The site on this bacterial 4a-hydroxytetrahydrobiopterin dehydratase poses a mixed chemical problem. Its helices and loops place oily methionine and phenylalanine side chains among charged and polar groups, so an antibody must cover the former without leaving the latter short of partners. All structures and binding effects described here come from computation rather than measurement.

Target sequence: MNNKNIQHLLKSIPKWSLVKEEGIFKIQRCYKFKNFKQALNFTNMIGDMAENVGHHPSLLTEWGRVRVTWWSHSINGLQEIDVICAKKTDALDCF

Starting antibody Fv: VH: QVQLVESGGGLVQPGRSLRLSCAASGFTFRYQIMHWVRQVPGKGLEWVSGITMVSSKIVYADFVKGRFTIARDNAKNSLFLQMNSLRAEDTALYYCAKDEMIDYEPIYGMDVWGQGTTVTVSS VL: AIQMTQSPSSLSASVGDRVTITCRTSQTISNKLNWYQQKPGKAPKLLIYDATTLQSGVPSRFSGSGYGTDFTLTISSLQPEDFATYFCQQTYSDPRAFGQGTKVEIK

Modelled complex:
């Protein structure tokens, strides 16, 4: 995997940000909701999807928001599965 | 068995209100985008409204103009349509429908429909 | 809202005929078009989604094609059970919209 391939793939997920935490590149999006119940329900839906795929994000759930972060522990960075999972995450809140 | 059952239709006068319900069974309701679609007998299908899994996105057809409100209660496997300020042209058979979901990805096509509930708006 | 126009409004055909129904949209919708079949007194049935993908359980005589603004539903050899009204639907943008329908009558 190289940075050029990931930056091209990131164009397909324009609402996600590339971030770097403790030297590790990750992709992140914050979702906003009306209340904590919506945020928690969304969090649980992502959890179910993650278990099905066998790849897991970091989830920060607060009143009215969920911050979702994808990266691959196996390489301490980003690969195609992280972008695929970001797309699947977007689909759970898309009409 | 996968099923959607509408209720709450009836005969009402113009300007009055009705609340439609849709009871879901045989599938995981909270994962499904839900819709209301209406049809005057012998006429075409008219999309009314839709709502996402956690109710974060709600869309209405232009003809609704703030008169209808869609809602869902995932704990009760139920979808609702509150219809206010009803007009004669709202007379139709109202269907509840769900989009298909494959491997936690929505297919934006309505694969299961109810039998419909009839709303008649007449003096 | 995106305008959806089906052609023809109705048609009559014999068993075994090839039937073609078109749906035109007022702006491009990529491949985000579905086809539904509705028989009298019944709820609609999803036949095709994303322009070309056949829904599970739908006979292979049904096929879809098109991209952008012009879409076609084809029934390769019409059967008696295909007497129905057919609707296209766009799912590209809000609000979603159906075409006005095409009634297929068996001679």
């Amino acid at each position: 995997m190289n940075n050029k391939n990931i930056q091209h793939l990131l164009k397909s997920i324009p609402k996600w940000s590339l971030v770097k935490e403790e030297g590790i590149f990750k992709i992140q999006r914050c979702y906003k909701f009306k209340n904590f119940k919506q945020a928690l329900n969304f969090t649980n839906m992502i959890g179910d999807m993650a278990e099905n795929v066998g790849h897991h994000p970091s989830l920060l759930t607060e009143w009215g928001r969920v911050r979702v972060t994808w990266w691959s522990h196996s390489i301490n960075g980003l690969q195609e599965i992280d972008v695929i999972c970001a797309k699947k995450t977007d689909a759970l809140d898309c009409f | 068995q996968v099923q959607l059952v509408e209720s709450g239709g009836g005969l009402v006068q113009p300007g009055r209100s009705l609340r439609l319900s849709c009871a879901a069974s045989g599938f995981t309701f909270r994962y499904q985008i839900m819709h209301w679609v209406r049809q005057v007998p012998g006429k075409g299908l008219e999309w009314v409204s839709g709502i996402t899994m956690v109710s974060s996105k709600i869309v209405y057809a232009d003809f609704v103009k703030g008169r209808f409100t869609i809602a869902r209660d995932n704990a009760k496997n139920s979808l609702f349509l509150q219809m206010n300020s009803l007009r004669a042209e709202d007379t139709a058979l109202y269907y509840c429908a769900k989009d298909e979901m494959i491997d936690y990805e929505p297919i934006y096509g309505m694969d299961v429909w109810g039998q419909g509930t009839t709303v008649t708006v007449s003096s | 809202a995106i305008q959806m126009t089906q052609s023809p409004s109705s048609l009559s055909a014999s068993v075994g005929d090839r039937v073609t129904i078109t749906c035109r949209t007022s702006q491009t919708i990529s491949n985000k078009l579905n086809w539904y079949q509705q028989k009298p007194g019944k709820a609609p049935k999803l036949l095709i989604y994303d322009a070309t993908t056949l829904q599970s359980g739908v006979p292979s005589r049904f096929s879809g094609s098109g991209y952008g603004t012009d879409f076609t539903l084809t029934i390769s050899s019409l059967q008696p059970e295909d007497f129905a009204t057919y609707f296209c639907q766009q799912t590209y943008s809000d609000p979603r919209a159906f075409g006005q329908g095409t009634k297929v009558e068996i001679k």

Numbering is sequential along each chain. At the start, heavy CDR-H1 meets target Met45 and Asp48, CDR-H2 reaches target Phe33 and Asp93, and CDR-H3 lies against target Met49, Asn52 and Lys88. Both antibody chains touch target Phe95. Each round mutates the template, the best design so far, and is compared with it.

## Round 1: heavy 108 and light 94

With methionine in place of heavy Tyr108 and isoleucine in place of light Asp94, predicted affinity is about the same. In CDR-H3, the tyrosine grazes target Ala91, Cys94 and Phe95, the methionine only Phe95. In CDR-L3, isoleucine packs more closely on Phe95 than aspartate does, but the pair brings no net benefit, and the template stays.

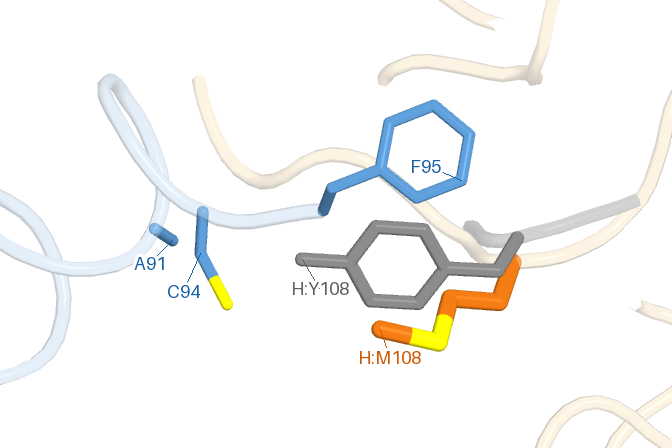
Methionine in place of heavy Tyr108 near target Ala91, Cys94 and Phe95, with the old side chain gray, the new one orange and target residues blue. Each close-up shows one of several predicted models, with close polar atoms joined by dashes; the text follows the consensus of the predictions, so the two can differ.

## Round 2: heavy 106

Alanine in place of heavy Pro106 raises predicted affinity. Contact with target Ala91 weakens, but heavy Asp103 gains a salt bridge to target Lys88. Heavy Tyr31 leaves target Asp48 to hydrogen-bond with the backbone of target Met45 and pack on target Leu92. Removing proline's rigid ring may let CDR-H3 and its neighbours settle differently. This design becomes the template.

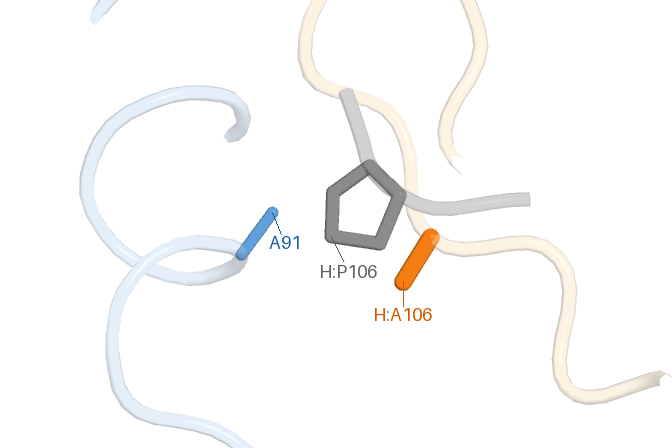
Alanine in place of heavy Pro106, beside target Ala91.

## Round 3: heavy 30 and 103

Asparagine in place of heavy Arg30, with leucine in place of heavy Asp103, makes binding much less likely by the model. Their salt bridges to target Asp48 and Lys88, respectively, disappear, although position 103 keeps its backbone hydrogen bond. Heavy Glu105 takes up Lys88, apparently without making good the loss. Either mutation could be responsible, and neither is kept.

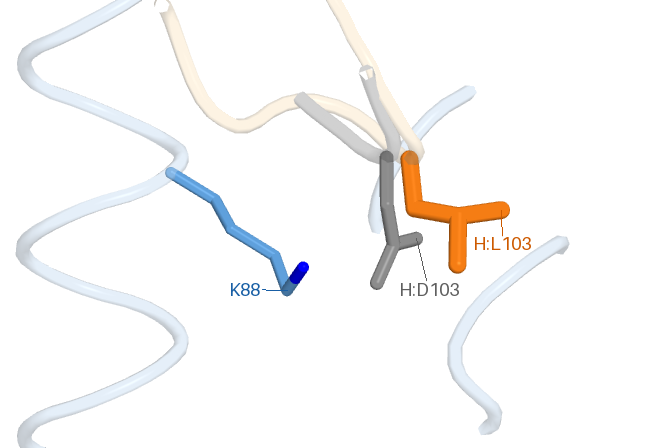
Leucine in place of heavy Asp103, beside target Lys88.

## Round 4: heavy 55 and light 96

Glutamine in place of heavy Ser55 and tyrosine in place of light Arg96 lower predicted affinity sharply. In the template, the serine makes a backbone hydrogen bond with target Gln38, and the arginine brushes target Phe95. Both replacements may be awkward fits, but the variant cannot be placed reliably, so the cause is unresolved.

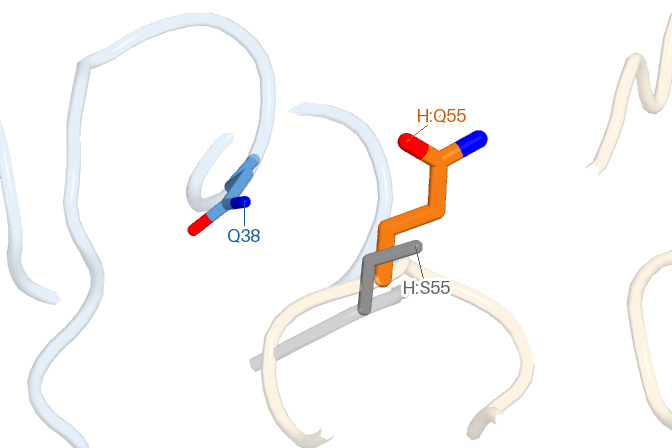
Glutamine in place of heavy Ser55, near target Gln38.

## Round 5: heavy 56

With asparagine in place of heavy Ser56, predicted affinity is much lower. Both side chains lie against target Phe33 and hydrogen-bond to target Asp93. However, heavy Val54 loses target Phe42, and heavy Tyr31 returns from the Met45 backbone to Asp48. The larger amide may preserve its own contacts by displacing those of other residues.

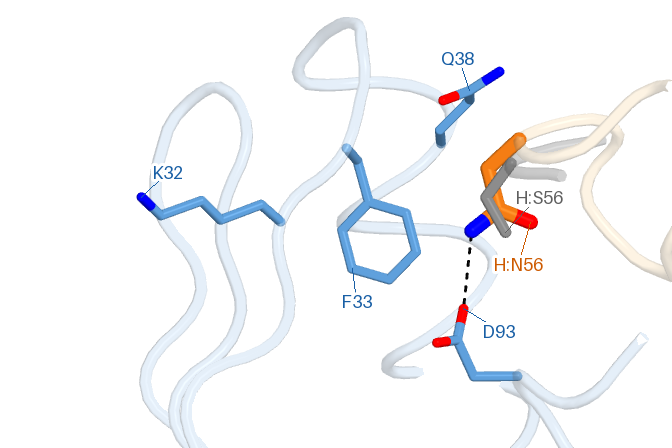
Asparagine in place of heavy Ser56, among target Lys32, Phe33, Gln38 and Asp93.

## Round 6: heavy 52 and 104

Given isoleucine in place of heavy Thr52 and leucine in place of heavy Tyr104, the antibody is far less likely to bind, by the model. The threonine rests on target Phe95, while the tyrosine covers target Met49, Asn52 and Lys88 and hydrogen-bonds to Asn52. Neither replacement offers a hydroxyl, but without a dependable structure their effects remain uncertain.

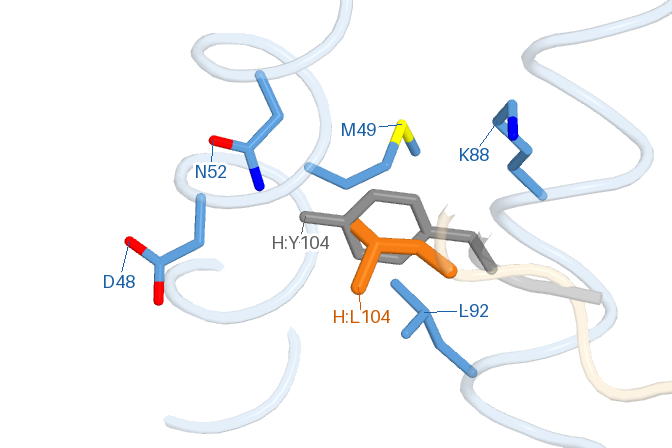
Leucine in place of heavy Tyr104, with target Asp48, Met49, Asn52, Lys88 and Leu92.

## Round 7: heavy 52 and 54

Valine in place of heavy Thr52 and leucine in place of heavy Val54 bring a large fall in predicted affinity. Val54 fits against target Phe33, Asn41 and Phe42, where leucine may be too long. Valine at 52 keeps threonine's shape beside target Phe95 but removes its polarity. No convincing binding arrangement emerges to separate these explanations.

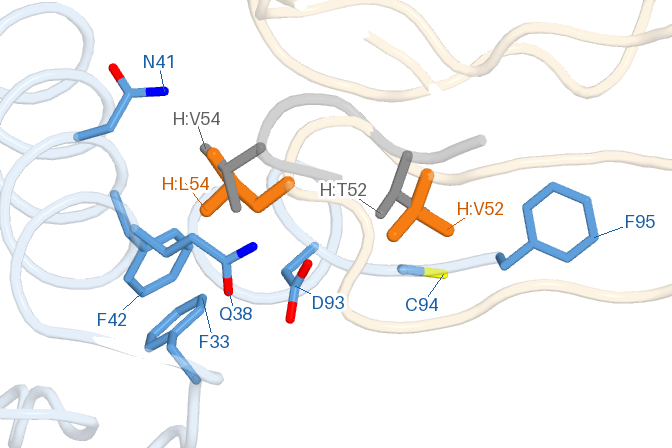
Leucine in place of heavy Val54 and valine in place of heavy Thr52, near target Phe33, Asn41, Phe42 and Phe95.

## Round 8: heavy 31 and 57

Predicted affinity drops steeply with tryptophan in place of heavy Tyr31 and leucine in place of heavy Lys57. Tryptophan covers target Met45, Asp48 and Leu92 but lacks tyrosine's hydrogen bond to the Met45 backbone. Leucine retains contact with target Phe95 while giving up lysine's salt bridge and hydrogen bond to target Asp93. Packing alone seems not to replace these polar links.

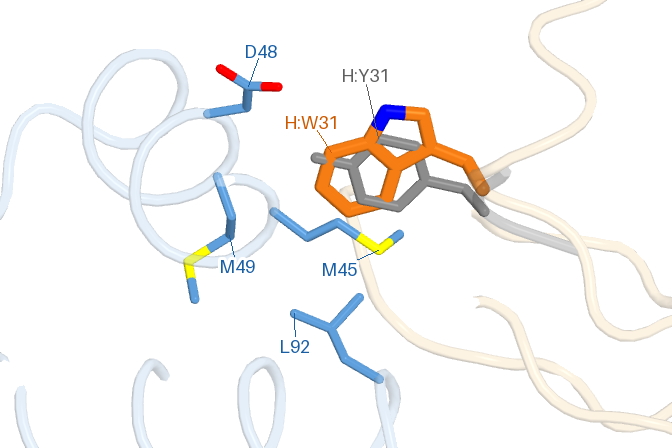
Tryptophan in place of heavy Tyr31, with target Met45, Asp48, Met49 and Leu92.

## Round 9: heavy 52 and 55

Isoleucine in place of heavy Thr52, together with threonine in place of heavy Ser55, leaves modelled binding much less likely. The original residues contact target Phe95 and Gln38, respectively. Each replacement adds bulk to CDR-H2 and might crowd it, though the variant's position is too uncertain to show this.

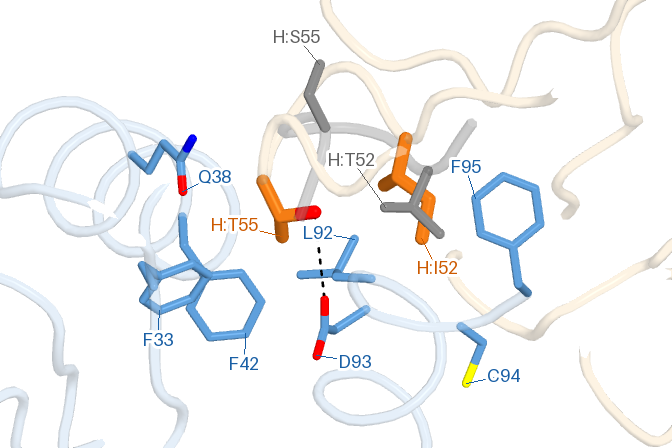
Isoleucine in place of heavy Thr52 and threonine in place of heavy Ser55, near target Phe33, Gln38, Asp93 and Phe95.

## Round 10: heavy 51 and 52

Tyrosine in place of heavy Ile51 and glutamate in place of heavy Thr52 give far lower predicted affinity. Both original residues border target Phe95, the isoleucine only loosely. A large ring could distort the loop, and a negative charge may sit poorly near target Asp93. Both ideas are tentative, as the model settles on no clear complex.

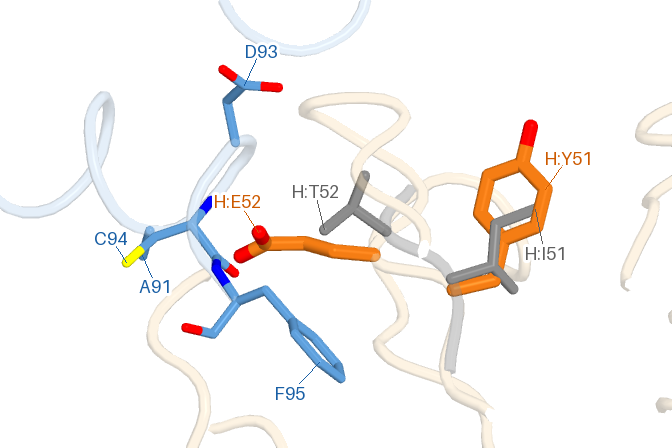
Glutamate in place of heavy Thr52 and tyrosine in place of heavy Ile51, laid onto the template's pose near target Ala91, Asp93, Cys94 and Phe95.

## Round 11: heavy 56

By the model, arginine in place of heavy Ser56 makes binding far less likely. Arginine could in principle pair with target Asp93, serine's hydrogen-bond partner, yet no reliable complex results. Together with the asparagine result, this suggests little room beside target Phe33.

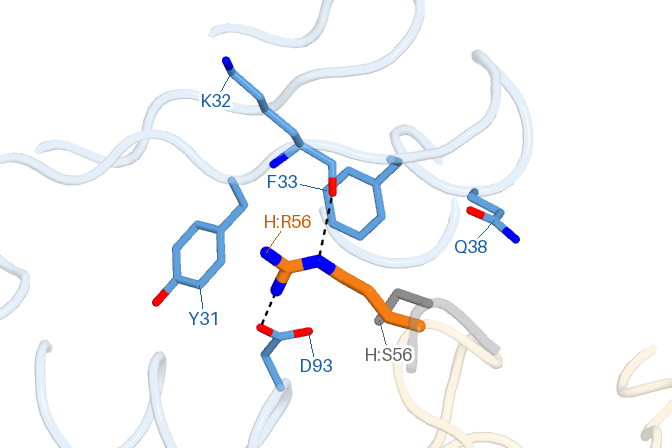
Arginine in place of heavy Ser56, among target Tyr31, Lys32, Phe33, Gln38 and Asp93.

## Round 12: heavy 104

Phenylalanine in place of heavy Tyr104 lowers predicted affinity. The ring still covers target Met49, Asn52 and Lys88 and adds Leu92, but the hydrogen bond to Asn52 is gone. Heavy Tyr31 also loses Leu92 and its bond to the Met45 backbone. Since only a hydroxyl is removed, that group probably helps position the ring. Tyrosine stays.

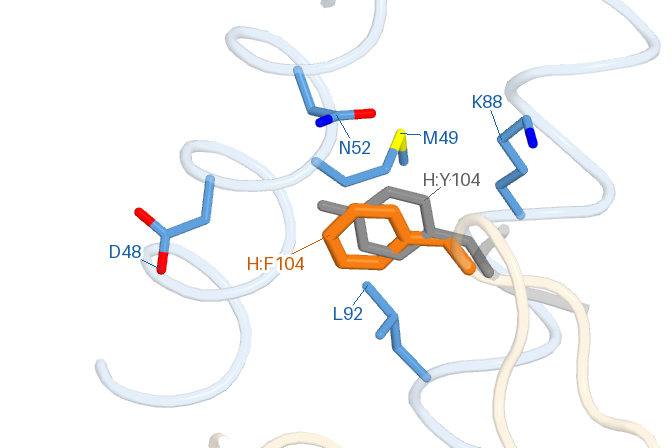
Phenylalanine in place of heavy Tyr104, with target Asp48, Met49, Asn52, Lys88 and Leu92.

## Round 13: light 94 and 96

With asparagine in place of light Asp94 and glycine in place of light Arg96, computed affinity is much lower. Position 94 loosens its hold on target Phe95, and position 96 loses its faint contact altogether. Heavy Tyr31 again gives up Leu92 and the Met45 backbone bond. CDR-L3 may therefore help orient the whole antibody.

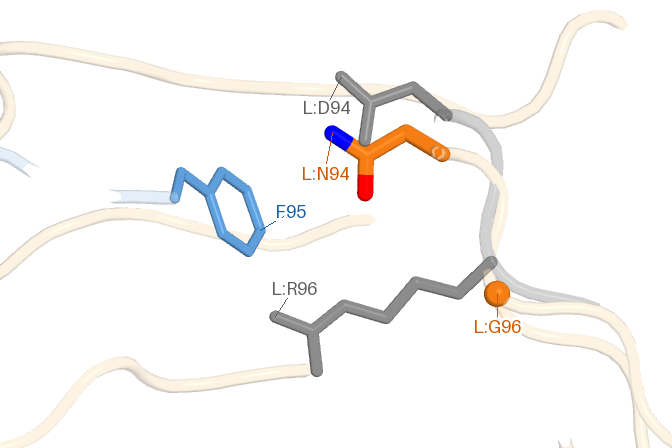
Asparagine in place of light Asp94 and glycine in place of light Arg96, near target Phe95.

## Round 14: heavy 52 and 109

With serine in place of heavy Thr52 and alanine in place of heavy Gly109, predicted affinity is higher. Serine only skims target Cys94 and Phe95, and position 109 makes no lasting target contact in either form. Yet heavy Ile33 and Tyr108 now pack on Cys94, and heavy Arg30 on target Met45. A smaller residue at 52 may allow a closer approach, or alanine may steady CDR-H3. Both mutations enter the template.

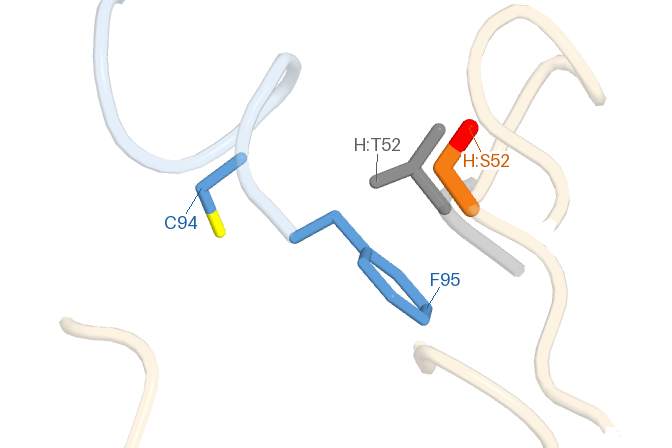
Serine in place of heavy Thr52, near target Cys94 and Phe95.

## Round 15: heavy 33 and 51

Leucine in place of heavy Ile33 and methionine in place of heavy Ile51 greatly reduce predicted affinity. Their own contacts hardly change: position 33 packs on target Cys94 and Phe95, and 51 grazes Phe95. Elsewhere, heavy Tyr31 and Tyr104 lose their hydrogen bonds to the Met45 backbone and Asn52. Altered side-chain branching may shift the loops.

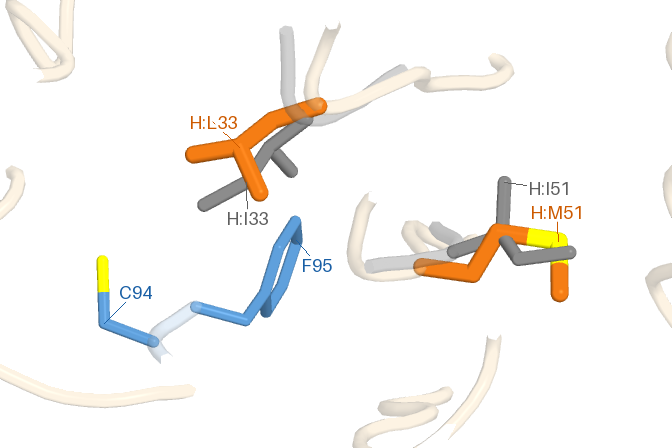
Leucine in place of heavy Ile33 and methionine in place of heavy Ile51, near target Cys94 and Phe95.

## Round 16: heavy 50 and 51

The model rates binding much less likely with leucine in place of heavy Gly50 and valine in place of heavy Ile51. Both positions lose their slight contact with target Phe95, and heavy Ile33 and Lys57 stop packing on it, although heavy Ser52 gains a hydrogen bond to target Asp93. Leucine may take up space the phenylalanine needs.

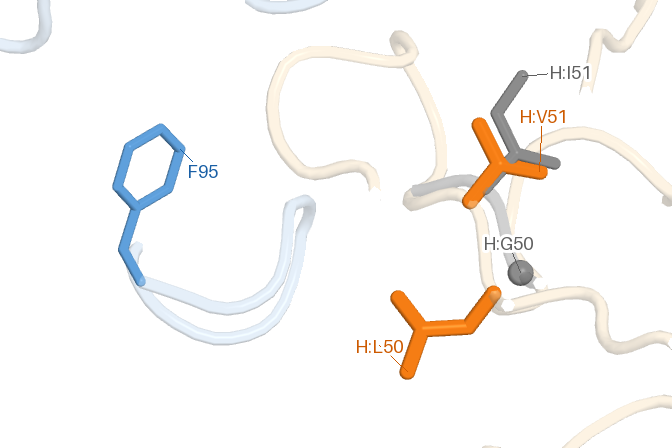
Leucine in place of heavy Gly50 and valine in place of heavy Ile51, near target Phe95.

## Round 17: heavy 57 and light 95

Threonine in place of heavy Lys57, with valine in place of light Pro95, yields higher predicted affinity. In this template, the lysine packs on target Phe95 but no longer bonds to target Asp93, so threonine keeps the packing without sacrificing a salt bridge. Light position 95 has no stable target contact before or after, but nearby light Arg96 now packs on Phe95, perhaps because the loop relaxes. Both mutations are kept, with the credit unassigned.

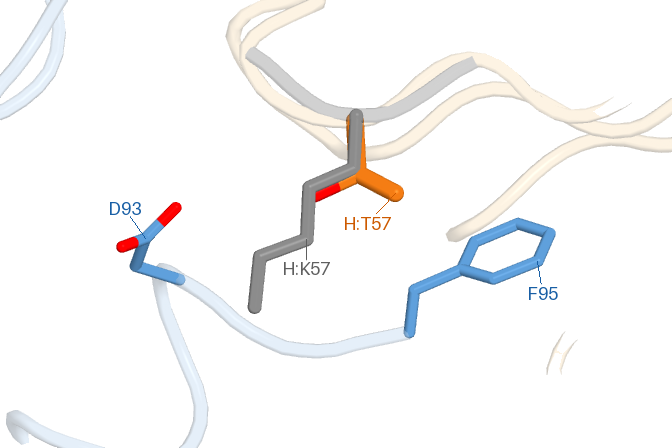
Threonine in place of heavy Lys57, near target Asp93 and Phe95.

The round 17 design is the best overall, with predicted affinity far above the start and a confidently modelled interface. It carries heavy Ser52, Thr57, Ala106 and Ala109, and light Val95.

Final sequence: VH: QVQLVESGGGLVQPGRSLRLSCAASGFTFRYQIMHWVRQVPGKGLEWVSGISMVSSTIVYADFVKGRFTIARDNAKNSLFLQMNSLRAEDTALYYCAKDEMIDYEAIYAMDVWGQGTTVTVSS VL: AIQMTQSPSSLSASVGDRVTITCRTSQTISNKLNWYQQKPGKAPKLLIYDATTLQSGVPSRFSGSGYGTDFTLTISSLQPEDFATYFCQQTYSDVRAFGQGTKVEIK

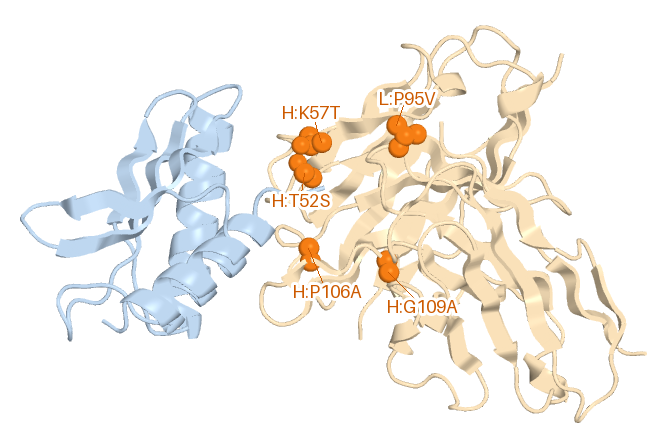
The final complex, with the target pale blue, the antibody pale orange and side chains that differ from the start as orange spheres.

The predictions favor a binder that surrounds target Phe95, here with heavy Ile33, His35, Thr57, Val59 and Tyr108 and light Asp94 and Arg96. Heavy Met53 covers target Met45 and Leu92, while compact Val54 fits against target Phe33, Asn41 and Phe42. Tyrosines at heavy 31 and 104 combine ring packing with hydrogen bonds to the Met45 backbone and Asn52. Opposite charges, heavy Arg30 and Asp103, meet target Asp48 and Lys88.

They also favor small hydroxyl-bearing residues at heavy 52, 55 and 56, and alanine over proline at heavy 106. Only positions 56, 104 and 106 are tested singly, so the other preferences are less certain. On these predictions, avoid adding bulk to CDR-H2, loosening the enclosure of Phe95, or trading hydrogen bonds and salt bridges for hydrophobic contact alone.